The target is a putative HNH endonuclease from Skunavirus.

Target sequence: MKYIKFRERYIVSDAGLIWAIKKDGLKLKKQHISPKGYKKTNIDKVPLFVHRIVMEAFKGKSDLTVDHIDGNKLNNSLDNLEYVTIQENIKRAWNNGANGKRRVFKVAFLYNGLFYENKEDIKESYNEKEVKKIKYKEI

Starting nanobody (VHH), numbered sequentially along the chain: QLQLVESGGGLVQAGGSMRLSCAASGSTSTFMDGWHRQAPGKQRELVAAILGGVTFADDSVKGRFTISRDNTKNTVYLQMNSLKVEDTAVYYCARAPPVDELAFAYWGQGTQVTVSS

Computed backbone of the complex, before any changes:
Amino acid sequence: MKYIKFRERYIVSDAGLIWAIKKDGLKLKKQHISPKGYKKTNIDKVPLFVHRIVMEAFKGKSDLTVDHIDGNKLNNSLDNLEYVTIQENIKRAWNNGANGKRRVFKVAFLYNGLFYENKEDIKESYNEKEVKKIKYKEI
Amino acid sequence: QLQLVESGGGLVQAGGSMRLSCAASGSTSTFMDGWHRQAPGKQRELVAAILGGVTFADDSVKGRFTISRDNTKNTVYLQMNSLKVEDTAVYYCARAPPVDELAFAYWGQGTQVTVSS
């Protein structure tokens, strides 16, 4: 198991564990599950996703989406994480479906060559009355 | 069963150096190791820690104290340099088990470090 210091007062493991360096010792950070099924914890009073903490600590910051390679959102081991574009992430769910993976959403949408998690994003991007032939796929 | 035994404490003049040792008996599993100190009338506080080769030192001792671990001897060291009178305290070594929920759960008996002016 590898460890790295993160933001001066934290330690992150490549297994997705995080400790705070406190005056009375090292404290393992509790992790909570978000409504979409991701683990979160507070870093300097700001809630952050554990998968982003692990990727930032070991791979550096990126604006790209972090994908769980095995589809298990609770598995934040570094070898299970990669940076991908949000389009590539949805496209993988579209092509692979929900088999062997856990997803917050059960349906993906395809419109105008782009992939979406919900229809509302399409309607916000296009004139609602002109939106037609939204493809969808159970994932 | 895990036991921790500190050694190396004593009396030293300000500006001096001292090395504390913490020998562990029992399990050799990977651990978080730390040195804490308690000055008279104060709460015990973390001085330095080591986990998987990553080290931390409190700001009050950074650059003066160095924690290290010898896995072949199952021993943790605290090298203390440029000692100050305010470093006077009872120093405790501590070890956390390899479980993900526990802070330091095993403690040594403590060793007195006295820094004279």

All structures are computed models, and all binding effects are predicted from them rather than measured.

## Variant 1

Carrying L51Y, E101V and F104L, the nanobody is predicted to bind more weakly than the starting design, which remains the running best. Originally, L51 in CDR2 rests against target Y3 and W19, while in CDR3 F104 meets target G25 and E101 grazes target L28. Tyrosine may be too bulky at 51, but the variant cannot be placed reliably, so its contacts are unknown.

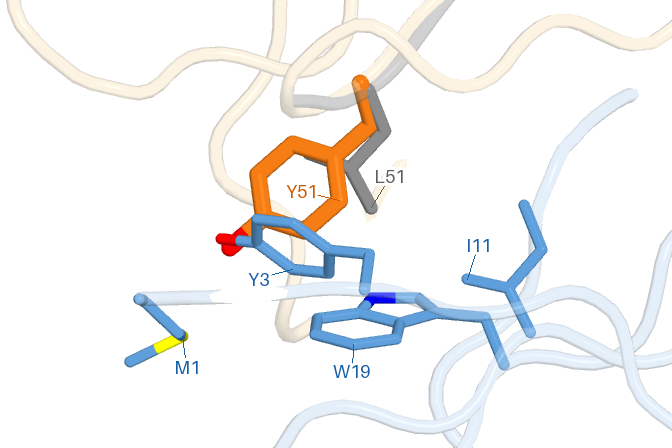
L51Y, laid onto the earlier pose near target M1, Y3, I11 and W19, with the old side chain gray, the new one orange and target residues blue. Each close-up shows one of several predicted models, with close polar atoms joined by dashes; the text follows the consensus of the predictions, so the two can differ.

## Variant 2

Carrying M32F, L51I and G53D, the binder is improved in predicted binding and becomes the running best. In CDR1, F32 keeps methionine's contacts with target W19 and L26 and adds Y3, plausibly because a ring suits this aromatic surface. I51 retains target Y3 but gives up W19, and D53 has no stable partner. Elsewhere, binder E45 now contacts target K23, with which binder D58 forms a salt bridge. No single edit can be credited.

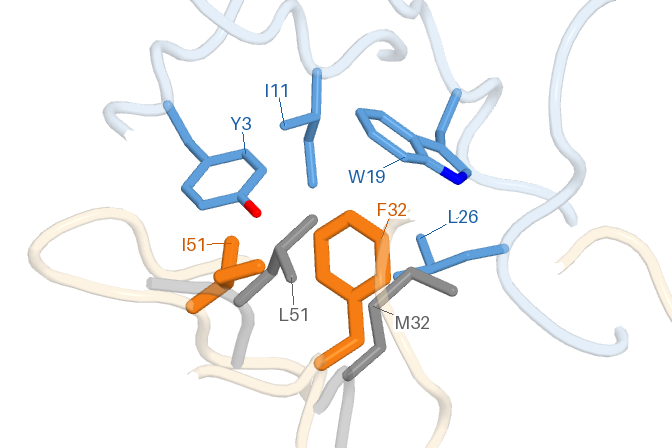
M32F and L51I with target Y3, I11, W19 and L26.

## Variant 3

Predicted affinity (V54F, T55I, P98L): a large decline from the running best, so the edits are dropped. Beforehand, V54 in CDR2 lies along target Y3, I4 and K5, the T55 backbone hydrogen-bonds to that lysine, and P98 in CDR3 skims target Y3, L17 and W19. The variant has no dependable pose. Phenylalanine at 54 may crowd the target strand.

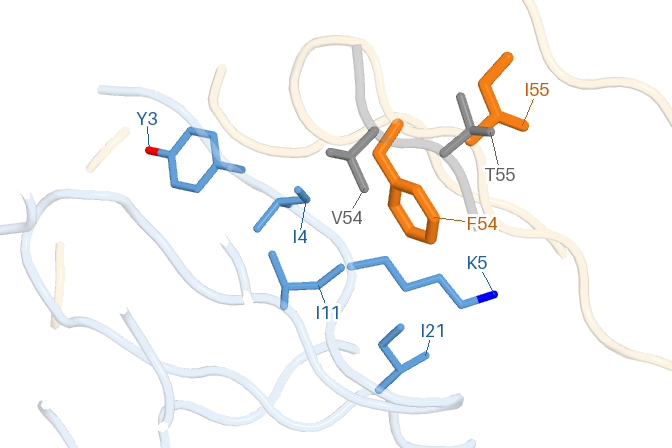
V54F and T55I with target Y3, I4, K5, I11 and I21.

## Variant 4

For the F32N, I51V and F56M variant, predicted affinity declines sharply, and the running best stands. The replaced residues all make hydrophobic contacts: F32 with target Y3, W19 and L26, I51 with target Y3, and F56 in CDR2 with target I21. The new contacts are uncertain, but a small, polar asparagine is probably a poor substitute for the ring at 32.

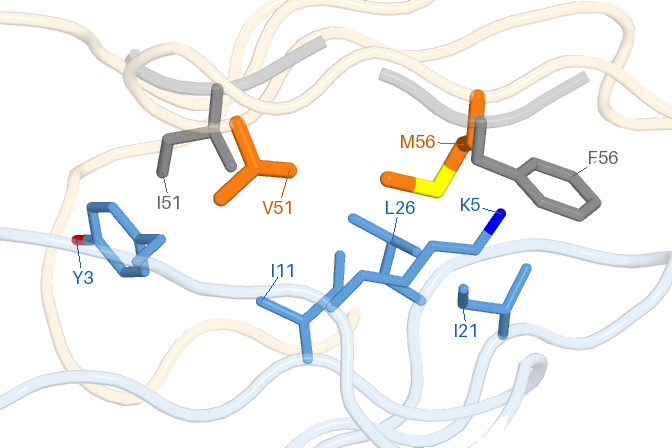
I51V and F56M with target Y3, K5, I11, I21 and L26.

## Variant 5

Carrying A49H, D58K and P98L, the nanobody is expected to be a weaker binder than the running best and is set aside. In CDR2, A49 has no persistent contact to lose, whereas D58K replaces a salt-bridge partner of target K23 with a like charge. Repulsion is plausible, although the pose is unresolved and the loss of proline from CDR3 may also matter.

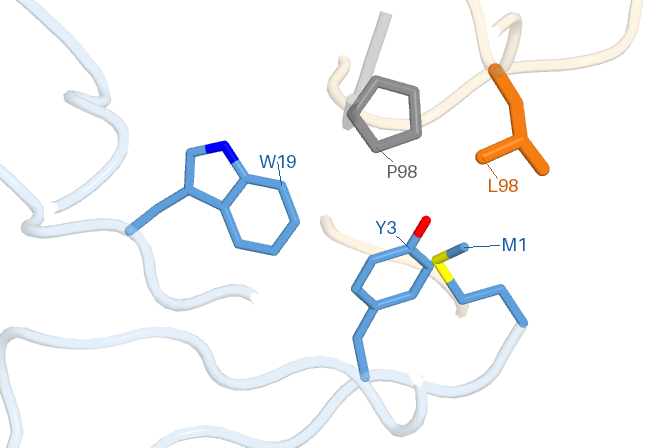
P98L, laid onto the earlier pose, with target M1, Y3 and W19.

## Variant 6

Carrying D100T, E101G and L102D, the binder is improved in modelled binding, and these CDR3 edits are carried forward. Position 100 remains without a stable contact. G101 brushes target W19 as well as L28, and D102, unlike the leucine, lightly meets target L26, K27 and L28. Such faint contacts explain little, though moving negative charge toward target K27 may help.

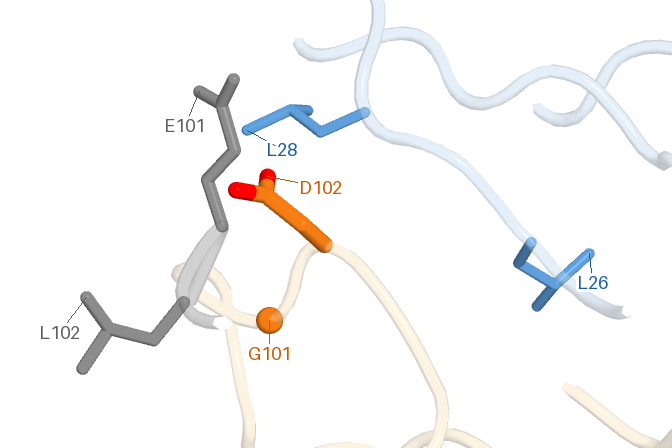
E101G and L102D with target L26 and L28.

## Variant 7

Computed affinity (F31N, D102N, F104Y): a decline from the running best, which is retained. F104 sits against target G25 and L26, but Y104 holds neither, and N102 loses aspartate's light contact with target L26 through L28. Position 31 in CDR1 is unengaged either way. The added hydroxyl or the missing charge may loosen CDR3 from this strand.

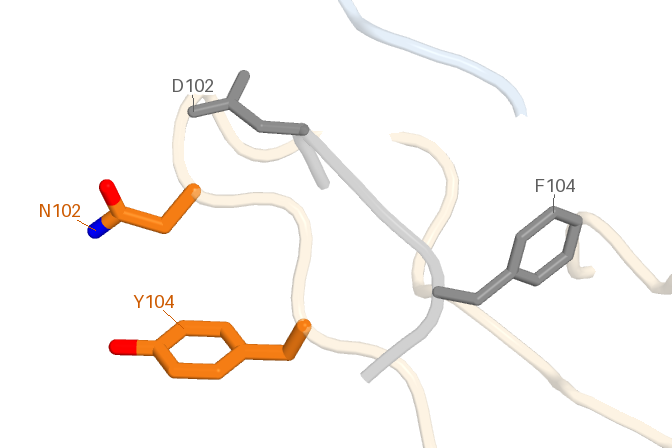
F104Y and D102N, with the old binder laid onto the new pose and no target residue near enough to draw.

## Variant 8

For the F32W, T55W and F56W variant, predicted affinity declines, and the edits are discarded. W32 adds target I11 to phenylalanine's contacts, and W56 still meets target I21. W55, however, only grazes target K5, and the backbone hydrogen bond is gone. The bulky indole rings may keep CDR2 from seating closely.

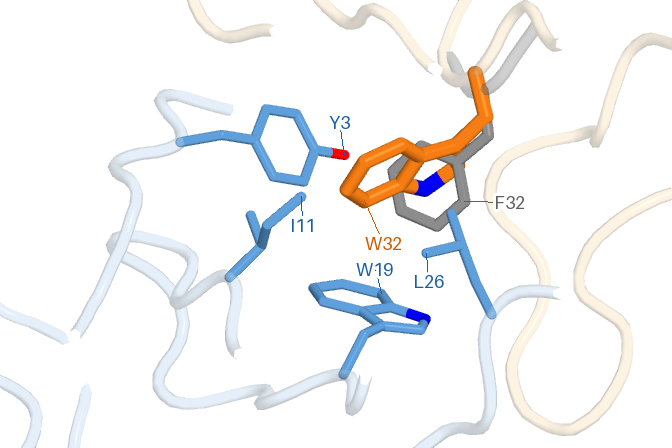
F32W with target Y3, I11, W19 and L26.

## Variant 9

Carrying I51L, V99P and A103T, the nanobody is predicted to bind less well than the running best and is not kept. I51 reaches target Y3, I11 and L26, whereas leucine reaches only Y3. In CDR3, P99 trades valine's scattered light contacts for a firmer one with target L28, and T103 loses a faint contact with target L26. Reduced coverage of the hydrophobic surface may account for the decline.

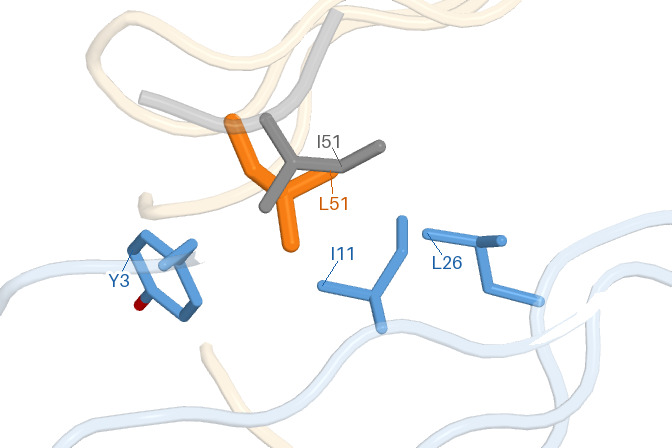
I51L with target Y3, I11 and L26.

## Variant 10

Carrying F31M, I51F and F56W, the binder is impaired in computed binding, leaving the running best unchanged. F51 preserves the contacts with target Y3, I11 and L26, W56 preserves that with target I21, and M31 stays unengaged. Binder G101 even gains a backbone hydrogen bond with target L28. The contacts do not explain this result.

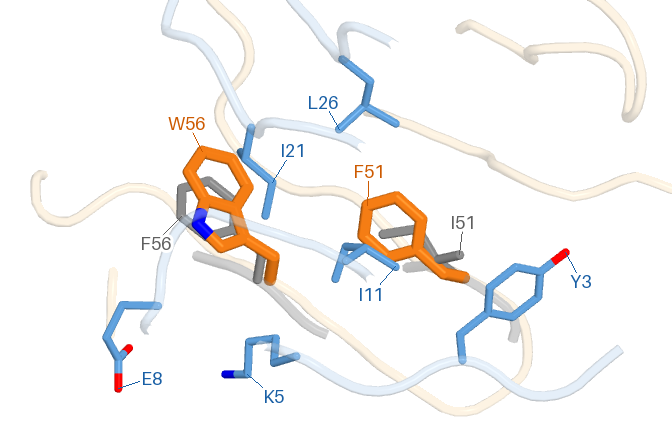
I51F and F56W with target Y3, K5, E8, I11, I21 and L26.

## Variant 11

Predicted affinity (F32V, F56I, D102I): a decline from the running best, and the edits are dropped. V32 retains target L26 but loses Y3 and W19, and I102 lacks aspartate's light contacts. I56 still meets target I21, while framework H36 gains a hydrogen bond to the target D24 backbone. The lost aromatic packing may outweigh that gain.

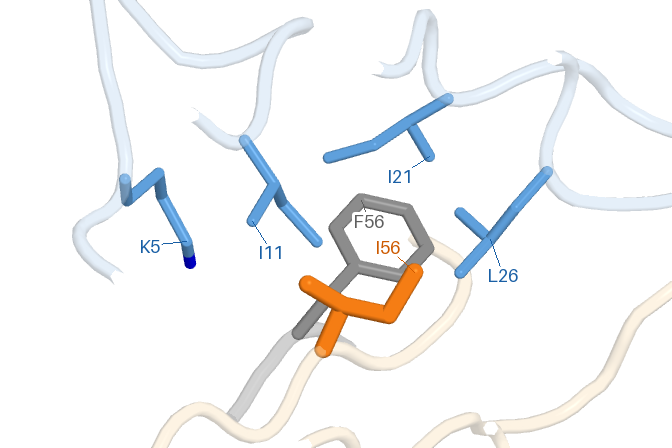
F56I with target K5, I11, I21 and L26.

## Variant 12

For the T30D and F56V variant, predicted affinity improves, giving a new running best. Position 30 in CDR1 has no lasting contact before or after. V56 maintains the contact with target I21, and binder H36 gains the hydrogen bond to the target D24 backbone. That bond also accompanies I56 in variant 11, suggesting that a compact, β-branched residue here lets the framework settle against the target. A contribution from D30 cannot be excluded.

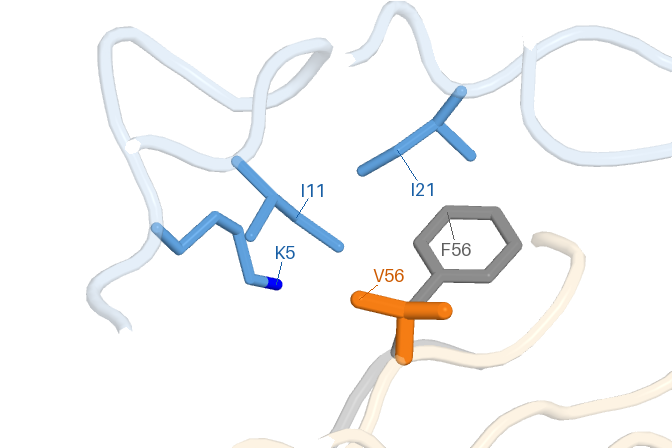
F56V with target K5, I11 and I21.

## Variant 13

Carrying F32I, I51L and P98L, the nanobody is expected to bind more weakly than the running best and is set aside. I32 loses target Y3, L51 exchanges target L26 for W19, and L98 presses on target Y3 and W19, which proline only skims. Binder A49 gains target L26, but binder H36, E45 and A103 lose target D24, K23 and L26, respectively. Local repacking seems to come at the expense of contacts farther away.

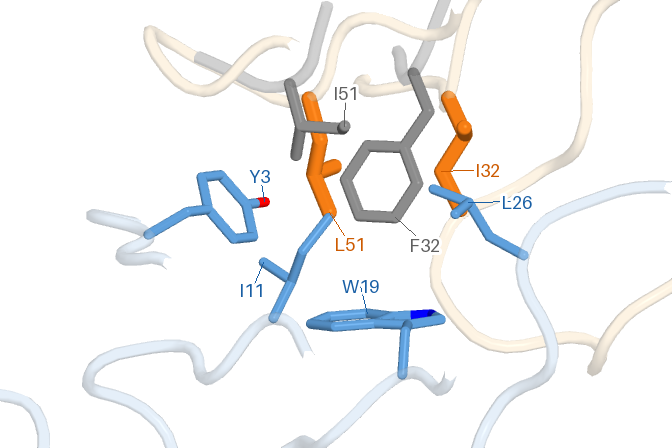
I51L and F32I with target Y3, I11, W19 and L26.

## Variant 14

Carrying G52R, V54Q and G101E, the binder is severely impaired in predicted binding, and the running best stands. Before the edits, G52 in CDR2 grazes target Y3, V54 lies against target Y3 and I4, and G101 brushes target L28. No reliable pose emerges afterward. Long polar or charged side chains may fit poorly against these largely hydrophobic partners.

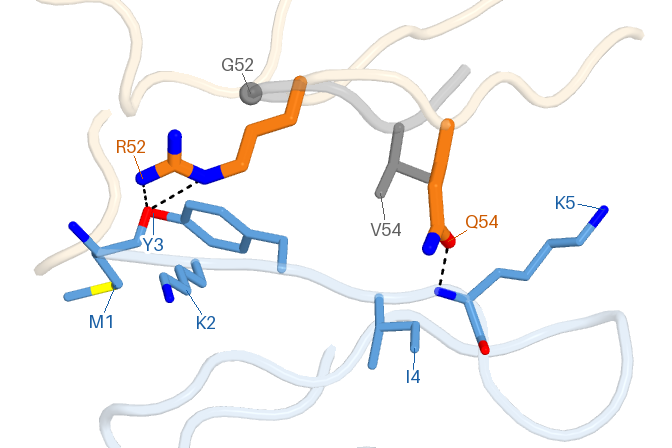
V54Q and G52R with target M1, K2, Y3, I4 and K5.

## Variant 15

Modelled affinity (G52P, A57Y, A96F): an improvement over the running best, and all three edits are kept. P52 turns glycine's faint contact with target Y3 into close packing, and F96 in CDR3 reaches target L26, which alanine does not. Position 57 remains unengaged.

CDR3 also changes its grip. The P98 backbone hydrogen-bonds to target W19, and D102 meets target G25 and pairs backbone to backbone with target L26. Binder A103 and F104 release L26, and F104 also leaves G25. The new packing and hydrogen bonds apparently more than compensate.

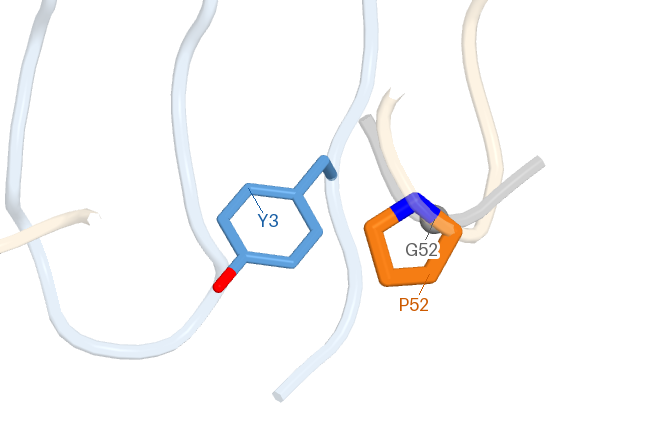
G52P with target Y3.

## Variant 16

For the V56L, D58T and G101R variant, predicted affinity declines steeply, and the edits are discarded. L56 extends beyond target I21 to K5, I11 and L26. R101 replaces glycine's light contacts with packing against target L28 and K30 and a hydrogen bond to the L28 backbone. However, target K23 loses its salt bridges with binder positions 58 and 45, and binder D102 lets go of target G25 and L26. These losses probably outweigh the added contacts.

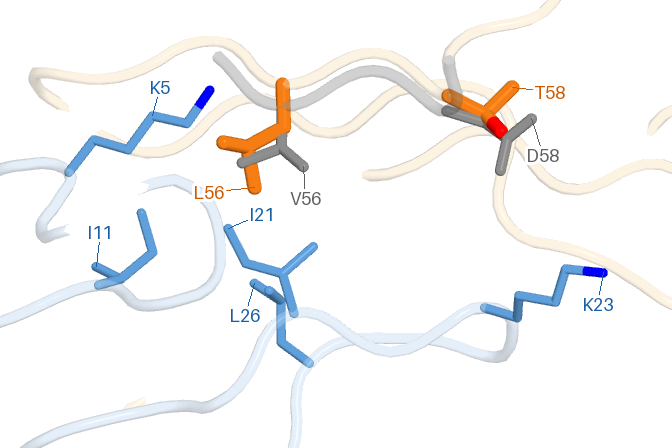
V56L and D58T with target K5, I11, I21, K23 and L26.

## Variant 17

Carrying D30L and P98M, the nanobody is predicted to be a much weaker binder than the running best and is not kept. Position 30 still has no stable partner. M98 contacts target Y3 but lacks the backbone hydrogen bond to target W19. Binder D102 loses target G25 and L26, and binder E45 its packing against target K23. Proline may hold CDR3 in a shape that flexible methionine cannot maintain.

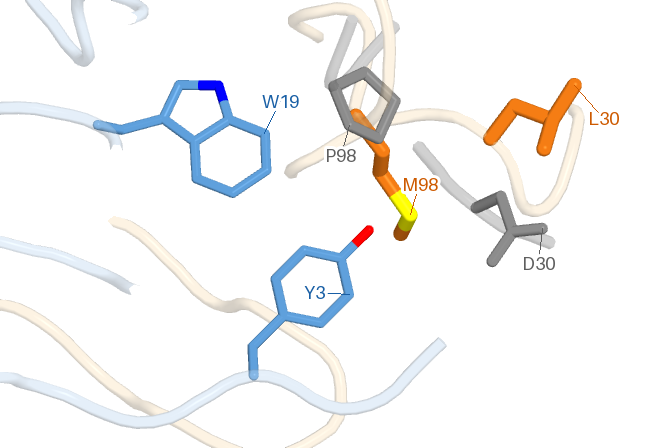
P98M and D30L with target Y3 and W19.

## Final design

The overall best is variant 15, which accumulates T30D, M32F, L51I, G52P, G53D, F56V, A57Y, A96F, D100T, E101G and L102D. Its predicted binding is far better than that of the starting design, and its interface is modelled with moderate confidence.

Final sequence: QLQLVESGGGLVQAGGSMRLSCAASGSTSDFFDGWHRQAPGKQRELVAAIIPDVTVYDDSVKGRFTISRDNTKNTVYLQMNSLKVEDTAVYYCARFPPVTGDAFAYWGQGTQVTVSS

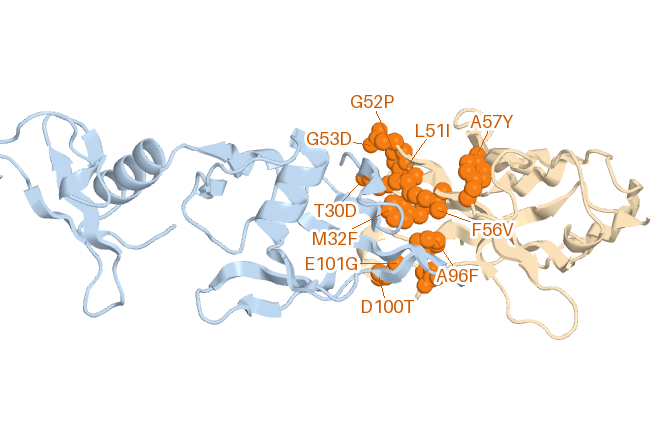
The final complex, with the target pale blue, the binder pale orange and side chains that differ from the start as orange spheres.

## What the predictions favor

Because every variant combines edits, the preferences at single positions are inferences. The predictions favor a closely fitted hydrophobic surface against the target's N-terminal strands. Binder F32 spans target Y3, W19 and L26, and binder F96 adds a ring against L26. CDR2 supplies compact side chains: I51 against target Y3 and I11, P52 against target Y3, V54 along target Y3 through K5, and V56 against target I21.

Around this patch, they favor acidic residues facing lysines, with binder E45 and D58 at target K23 and binder D102 at target K27. Hydrogen bonds link binder H36, L46, D53 and D102 to the backbone of target D24, K23, Y3 and L26, respectively. Proline is preferred at binder position 98, whose backbone bonds to target W19.

The predictions disfavor variants that replace binder F32, I51 or P98, remove the acid at 58 or 102, put a bulky or polar residue at 54, or enlarge V56 or G101. Extra contacts from a larger side chain are not expected to help when they come with the loss of the surrounding salt bridges and backbone hydrogen bonds.